Mutations in a minibinder against a Xanthomonadales DUF2170 protein

The binder covered a broad surface of its target, a DUF2170 domain-containing protein from Xanthomonadales: an exposed strand edge, a largely hydrophobic patch extending to the last helix and C-terminal tail, and a more polar region of loops and strands. All structures and changes in binding described here came from a prediction model and its scoring of the interface, and none was measured at the bench.

Target sequence: MTGRDTRELHRQLDKRYADTNDITVELIDEAEPVINLTLHAYGDMQVQVAASSSQIAVSTVLVDAELVRDRSGFNDACMRINPINPLSNLGLTQIGGRDTYIVFGELSTQASMDELDEELQALALNTLDAAETLKTHFL

Starting binder, 94 residues: MSKYTASKILRKFLDELAVEADANPDEVEEETYTLELGDITYEVLAYKKDGEVHIRVITRKKDTGRVFLQIYLVENGRIRPLLFLADPPEDLLN

Folding the sequences together gives this model.
């Protein structure tokens, strides 16, 4: 059901952004489909969207953990930023077997396209703010 | 040229570079490719680091003066993001 839900979400996003030229929508159709969005207003930031049975997840890669100079200090900084971020937060996850810091958010499976658009805008701004605030920890 | 069109030209270039680099990783030469597409300049550099192939993209927007730095990992003939920065410190652009 989740793969079908992501494909249905892709149709909705493709329709929503078809005429704007601000966002490119692409379906990565593999064993588990994922939607990739390119946010042209934000330097071609790559944002991944997928639906599961419990939520719509939205995320973007901030920095691979191997590029972070002091992970303990970086983690503390992330934790302090998170309570003040609107609608999306910093996290550490595994992507392709690599520790990767992401900015991510979750929405109800019932979220409207307007709610998802609002989430995408907030996530993009939070990613820019995180990069600025945390840049002294990057190599 | 629109940002949309420039971005798609860049993406096609990166995808082709990733396929080539994945097929022949020992033949990756550290050459900078410059794509001047209207008000946007992309500086693309493929390089090896710790046995991996990385692609660094510096995007310069002439109209706003904004600069973006992105690094991708080449894996299985595809790119995967490793870093995204807006208006990065100058020493990261060298």
């Amino acid at each position: 059901m989740t793969g079908r839900d992501t494909r249905e979400l892709h149709r909705q996003l493709d329709k929503r952004y078809a005429d704007t030229n601000d966002i490119t929508v692409e379906l990565i159709d593999e064993a588990e489909p994922v939607i990739n969005l390119t946010l042209h207003a934000y330097g071609d930031m790559q944002v991944q969207v997928a639906a599961s049975s419990s939520q719509i997840a939205v995320s973007t890669v901030l920095v691979d953990a191997e590029l972070v100079r002091d992970r303990s200090g970086f983690n503390d900084a992330c934790m302090r930023i998170n309570p003040i971020n609107p609608l999306s937060n910093l996290g550490l996850t595994q992507i392709g077997g690599r520790d990767t810091y992401i900015v991510f958010g979750e929405l109800s499976t019932q979220a409207s396209m307007d709610e998802l658009d609002e989430e995408l805008q907030a996530l993009a701004l939070n990613t820019l703010d995180a990069a600025e605030t945390l840049k002294t920890h990057f190599l | 040229m629109s940002k949309y069109t420039a971005s798609k030209i860049l993406r096609k270039f990166l995808d082709e570079l990733a396929v080539e680099a994945d097929a022949n990783p020992d033949e990756v030469e550290e050459e900078t490719y410059t794509l001047e597409l209207g008000d946007i300049t992309y500086e693309v550099l493929a390089y090896k680091k710790d046995g991996e192939v990385h692609i660094r993209v510096i995007t310069r927007k002439k109209d706003t003066g904004r600069v973006f730095l992105q690094i991708y990992l080449v894996e299985n003939g595809r790119i995967r993001p490793l870093l995204f920065l807006a208006d990065p410190p100058e020493d990261l652009l060298n």

In the starting model, the binder's fifth strand paired with the target, its Leu82 and Phe84 making backbone hydrogen bonds to target Asp64 and Leu62. Its fourth strand lay against target Tyr42, Gly43 and Asp44, while its first helix reached target Asn21, Glu26 and His40. Each variant was built on, and compared with, the best design up to that point, called the working design.

1. P89I, in the loop after the binder's fifth strand, was predicted to weaken binding greatly and was dropped. Pro89 had rested against target Lys135, and isoleucine did the same, so the contacts did not explain the loss. Proline restricts the backbone, and it may have held this loop in a shape that suited the target's helix.

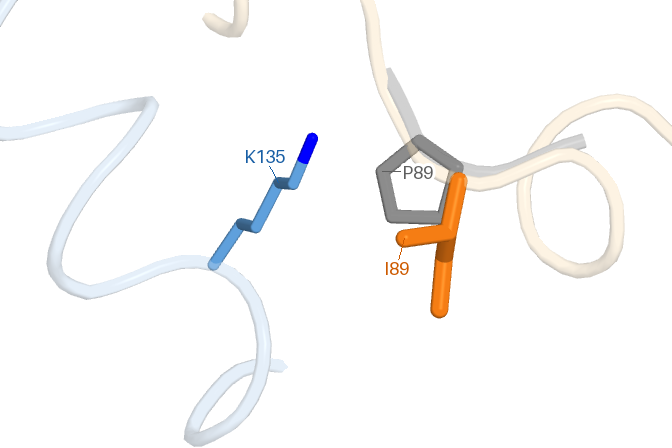
P89I beside target Lys135, with the old side chain in gray, the new one in orange and the target in blue. These views use one predicted model apiece and draw its polar contacts as dashes; the description keeps to bonds found in a majority of the models.

2. L82Y, on the fifth strand, was inferior by the score, so leucine stayed. Tyrosine preserved both the backbone hydrogen bond and the packing with target Asp64, and it also reached target Leu67, as did binder Leu83. The added contacts brought no benefit, perhaps because the larger ring was awkward to accommodate beside the paired strands.

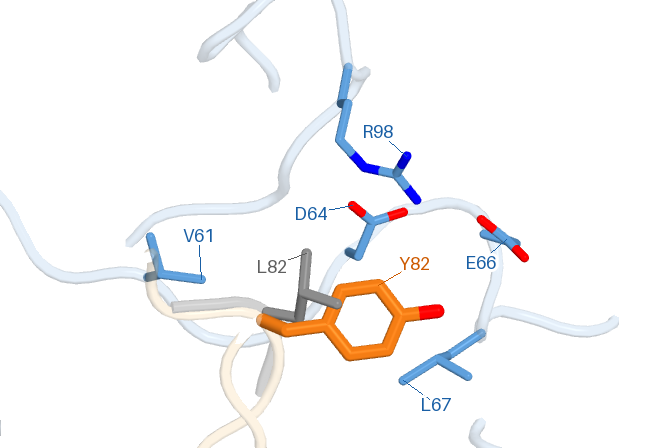
L82Y among target Val61, Asp64, Glu66, Leu67 and Arg98.

3. Y4K, in the first helix, was predicted to strengthen binding and entered the working design. Like the tyrosine, lysine lay against target Asn21 and His40, but it added a hydrogen bond to the backbone of target Thr20. A flexible chain ending in an amino group can pack along a polar loop while donating to a carbonyl, which plausibly explained the gain.

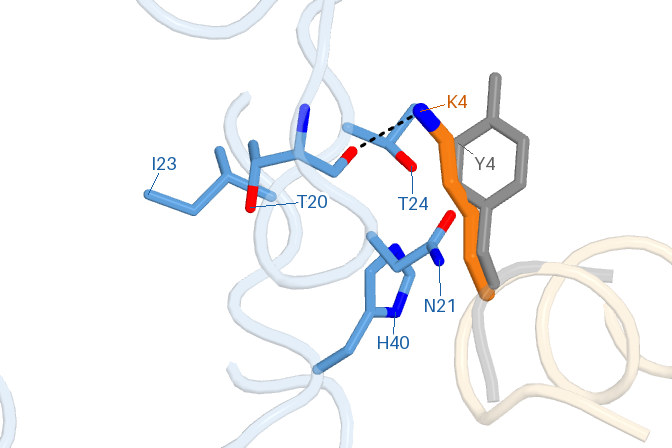
Y4K with target Thr20, Asn21, Ile23, Thr24 and His40.

4. R66Q, on the fourth strand, was expected to make little difference and was not kept. Arg66 had only grazed target Leu128, and glutamine found no lasting partner. Elsewhere, binder Lys61 gained a hydrogen bond to the backbone of target His40. The positive charge at position 66 appeared dispensable.

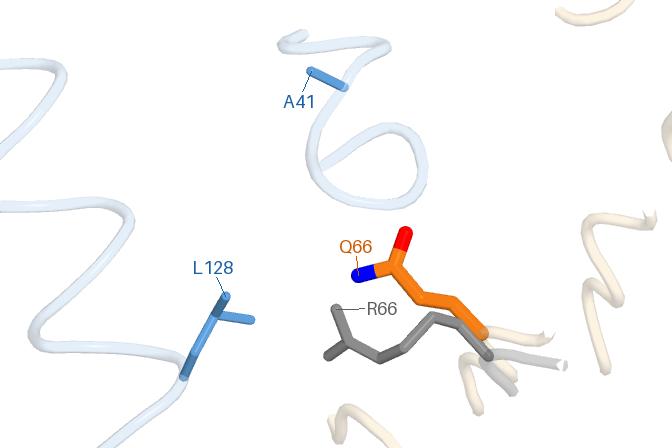
R66Q near target Ala41 and Leu128.

5. F68H, on the same strand, was expected to hurt badly and was discarded. Phe68 had covered target Tyr42 and Gly43, whereas the histidine variant could not be placed on the target with confidence. Glycine leaves the backbone open to a flat, nonpolar ring, and the smaller, more polar imidazole was probably a poor substitute there.

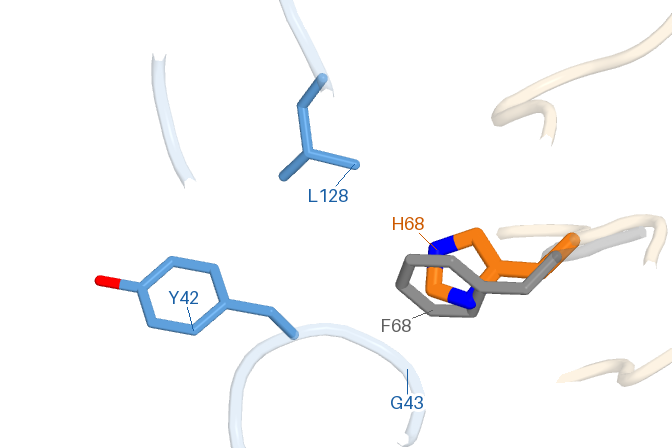
F68H with target Tyr42, Gly43 and Leu128.

6. L73G, also on the fourth strand, was predicted to be harmful, and leucine was retained. It had leaned on target Arg98, a contact that glycine could not maintain, although binder Lys61 again bonded to the backbone of target His40. The cost may have come from lost packing, from a strand loosened by glycine, or from both.

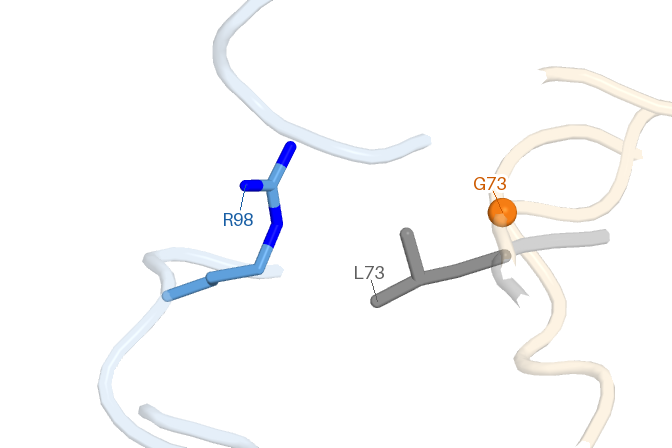
L73G beside target Arg98.

7. Y42F and D91E, made together, were predicted to be harmless but offered no gain, and neither was carried forward. The binder's Tyr42, on its second strand, had brushed target Asp44, and that slight contact disappeared with the hydroxyl. Binder position 91, in the final loop, had no stable contact with either acid. Both were conservative changes at the margins of the interface.

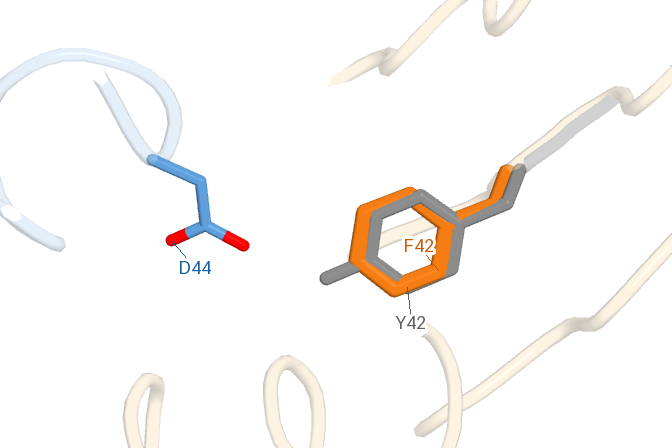
The binder's Y42F mutation near target Asp44.

8. E52R, on the third strand, was predicted to weaken binding and was rejected. Glu52 had formed a salt bridge with target Arg98, and the mutation left two positive charges close together instead. That reversal was the likely cause. New hydrogen bonds from binder Tyr42 to target Asp44, and from binder Lys61 to the backbone of target His40, did not make up for it.

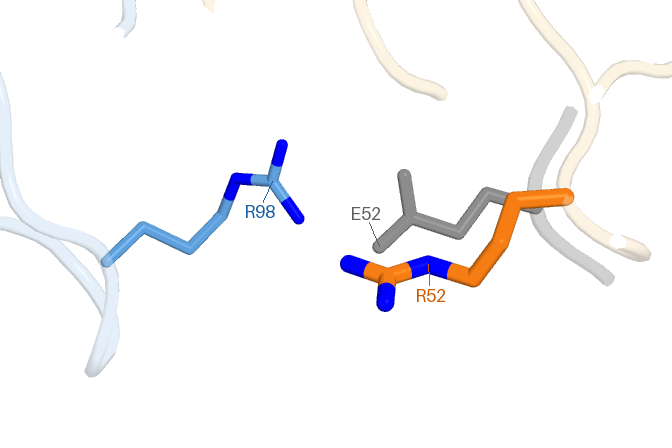
E52R beside target Arg98.

9. F84D, on the fifth strand, was far inferior by the score and went no further. Phe84 had nestled against target Met45, Thr127 and Leu128. Aspartate kept the backbone hydrogen bond to target Leu62 but lost all that packing, and binder Leu92 also parted from target Leu139. Strand pairing apparently could not compensate for a short, charged side chain in a mostly hydrophobic site.

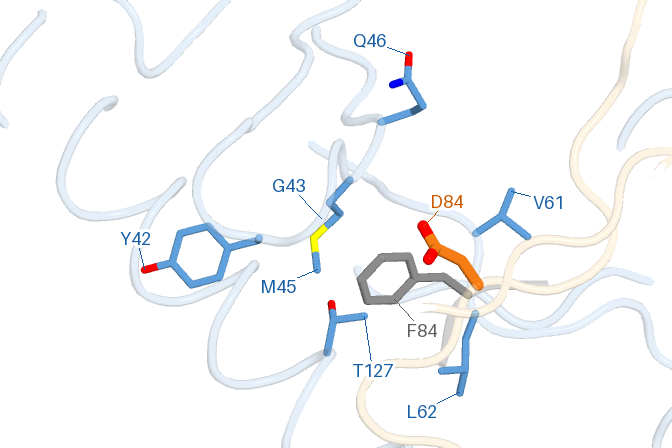
F84D with target residues including Met45, Val61, Leu62 and Thr127.

10. R80D, earlier on that strand, was expected neither to help nor to hurt, and the working design kept its arginine. Arg80 had lain against target Ile95 while sitting close to the like charge of target Arg98. Aspartate engaged neither. Lost packing and relieved repulsion may have cancelled, or the position may simply have contributed little.

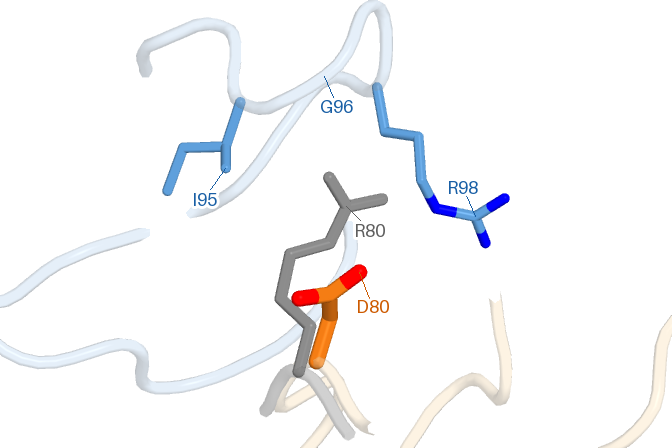
R80D near target Ile95, Gly96 and Arg98.

11. D91P was about level with the working design by the score and was set aside. Neither aspartate nor proline held a contact with the target from this position in the binder's final loop. Together with the earlier glutamate, this suggested a site tolerant of changes in both charge and backbone freedom.

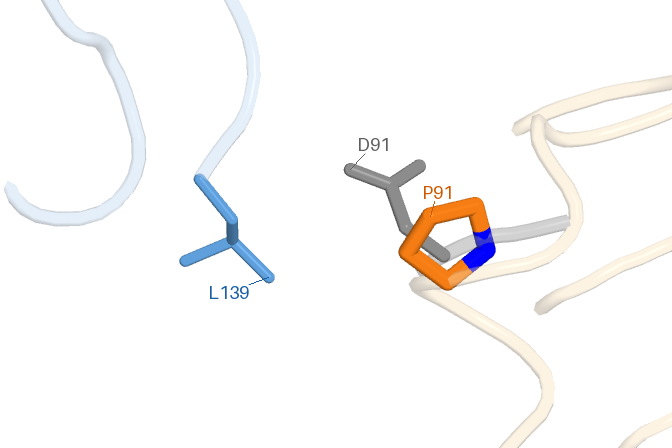
D91P with target Leu139.

12. K49M, on the second strand, was predicted to leave binding essentially unchanged and was not adopted. Lys49 had made only glancing contact with target Leu67. Methionine might in principle suit a leucine neighbour, but it never settled against the target, so the extra hydrophobic surface had nothing to cover.

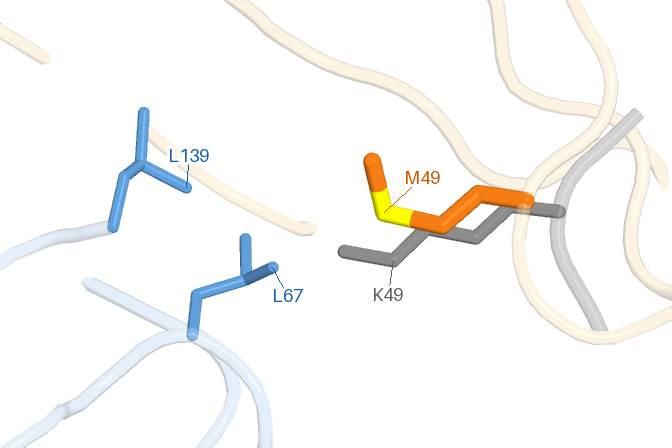
K49M with target Leu67 and Leu139.

13. K3R and L85M together were predicted to be helpful, and both joined the working design. In the first helix, Arg3 kept the lysine's contact with target His40 and added a salt bridge to target Asp22. On the fifth strand, Met85 stayed against target Phe138 but exchanged the leucine's contact with target Ala131 for one with target Lys135. Either the new charge pair or the more flexible hydrophobic side chain could have contributed, and no variant separated them.

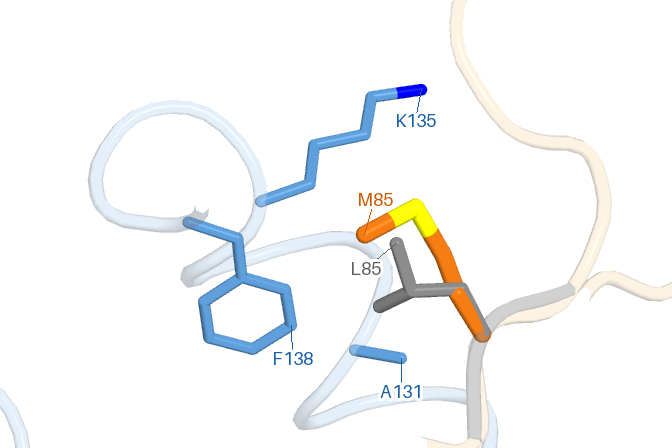
L85M among target Ala131, Lys135 and Phe138.

14. K4N combined with F68V was expected to hurt severely, and both were dropped. Asn4 still met target Asn21 and His40 and hydrogen-bonded to target Thr24, but it lost the lysine's bond to the backbone of target Thr20. Val68 gave up target Tyr42 and scarcely reached target Gly43. Binder Leu73 and Phe84 also lost their respective contacts with target Arg98 and Thr127. The earlier F68H result made the missing phenyl ring a reasonable suspect, though the damage could not be assigned to either mutation alone.

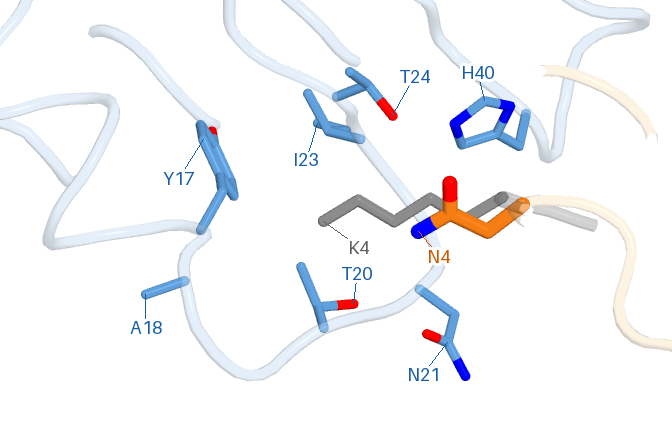
K4N with target residues including Thr20, Asn21, Thr24 and His40.

15. A86P, at the end of the fifth strand, was superior by the score and became part of the working design. Alanine had only skimmed target Leu128 and Ala131; proline sat against both, and its backbone hydrogen-bonded to target Lys135. Binder Ile71 and Pro81 gained contacts with target Leu139 and Gln46, respectively, and binder Lys61 bonded to the backbone of target His40, while binder Pro89 left target Lys135. The new ring probably filled space against the helix while fixing the backbone in a useful shape.

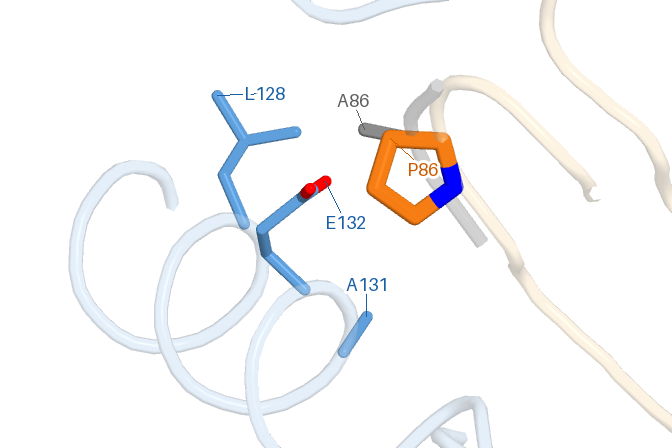
A86P beside target Leu128, Ala131 and Glu132.

16. P86G was predicted to weaken binding sharply, so proline remained. With the ring that had met target Leu128 and Ala131 removed, the model gave no reliable arrangement of the complex from which to read new contacts. Glycine has no side chain to pack and the greatest backbone freedom. The order of proline, then alanine, then glycine fitted a preference for rigidity, nonpolar bulk or both.

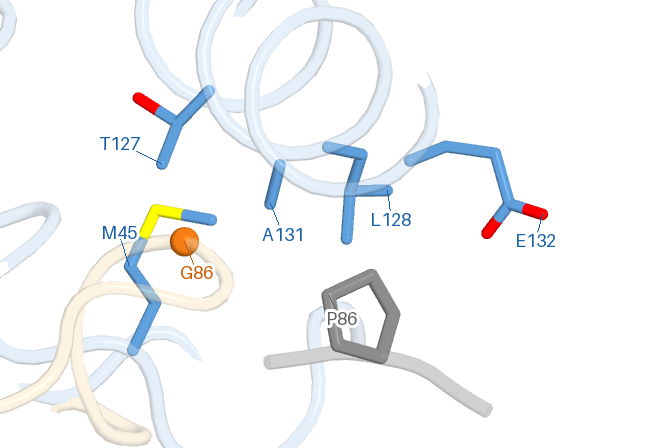
P86G overlaid on the earlier design's pose, with target Met45, Thr127, Leu128, Ala131 and Glu132.

17. F84L was predicted to be harmless, though no improvement, and phenylalanine was kept. Leucine still lay against target Met45 and Leu128, but lacked the contact with target Thr127 and the backbone bond to target Leu62. Meanwhile, binder Ser7 hydrogen-bonded to target His40, and binder Pro86 reached target Glu132. Set beside F84D, this suggested that hydrophobic character mattered more here than an aromatic ring.

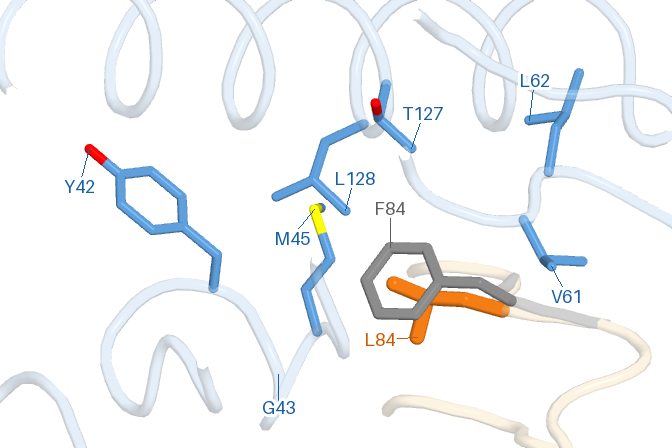
F84L with target residues including Met45, Leu62, Thr127 and Leu128.

18. S2T, just before the first helix, was expected to have no appreciable effect and was left out. Threonine's extra methyl group turned a faint contact with target Asn21 into a firmer one, and binder Pro86 again reached target Glu132. A little more packing at this polar rim seemed to count for little.

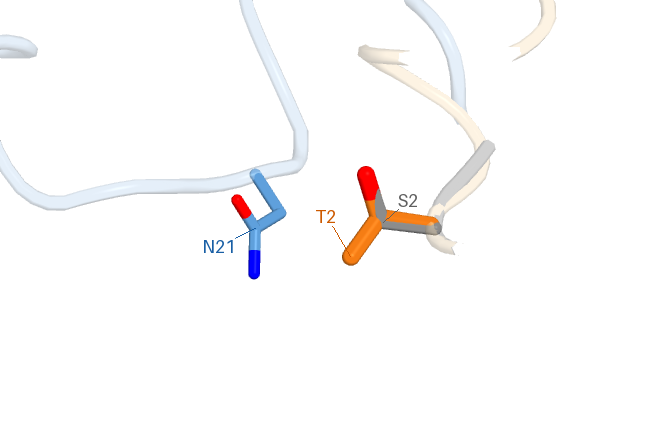
S2T beside target Asn21.

The best design was variant 15, which carried K3R, Y4K, L85M and A86P. It was far superior to the starting binder by the score, and its interface was predicted with confidence.

Final binder: MSRKTASKILRKFLDELAVEADANPDEVEEETYTLELGDITYEVLAYKKDGEVHIRVITRKKDTGRVFLQIYLVENGRIRPLLFMPDPPEDLLN

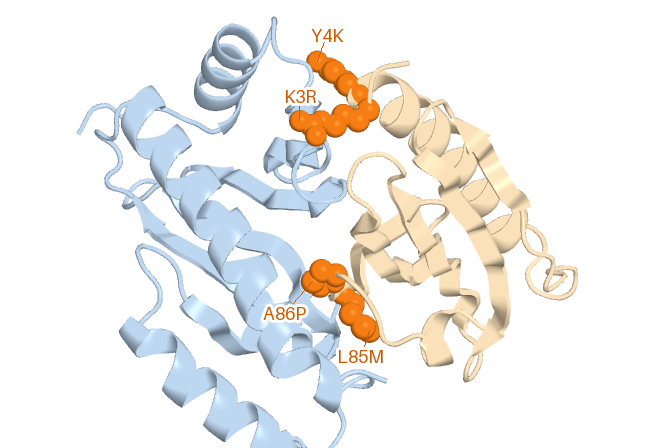
The final complex, with the target in pale blue, the binder in pale orange and the side chains that differ from the start as orange spheres.

Overall, the predictions favored a binder that paired a strand with target Leu62 and Asp64 and covered the neighbouring surface with nonpolar side chains. On the binder, that meant phenylalanine or leucine at 84 against target Met45 and Leu128, proline at 86 against target Leu128 and Ala131, and phenylalanine at 68 over target Tyr42 and Gly43. Binder Leu83 and Met85 extended this cover to target Phe138. Proline was preferred at binder position 89, and leucine at 73 and 82, each over the one alternative tried.

Around that core, the predictions favored polar side chains matched to their partners: binder Glu52 opposite target Arg98, and binder Lys4 reaching the backbone of target Thr20. Binder Arg3 paired with target Asp22, although its predicted benefit was seen only alongside Met85. Binder positions 2, 42, 49, 66, 80 and 91 accepted the changes tried without gain. The models argued against an acid at binder position 84, a positive charge at 52, glycine at 73 or 86, tyrosine at 82, isoleucine at 89, and giving up the phenyl ring at 68.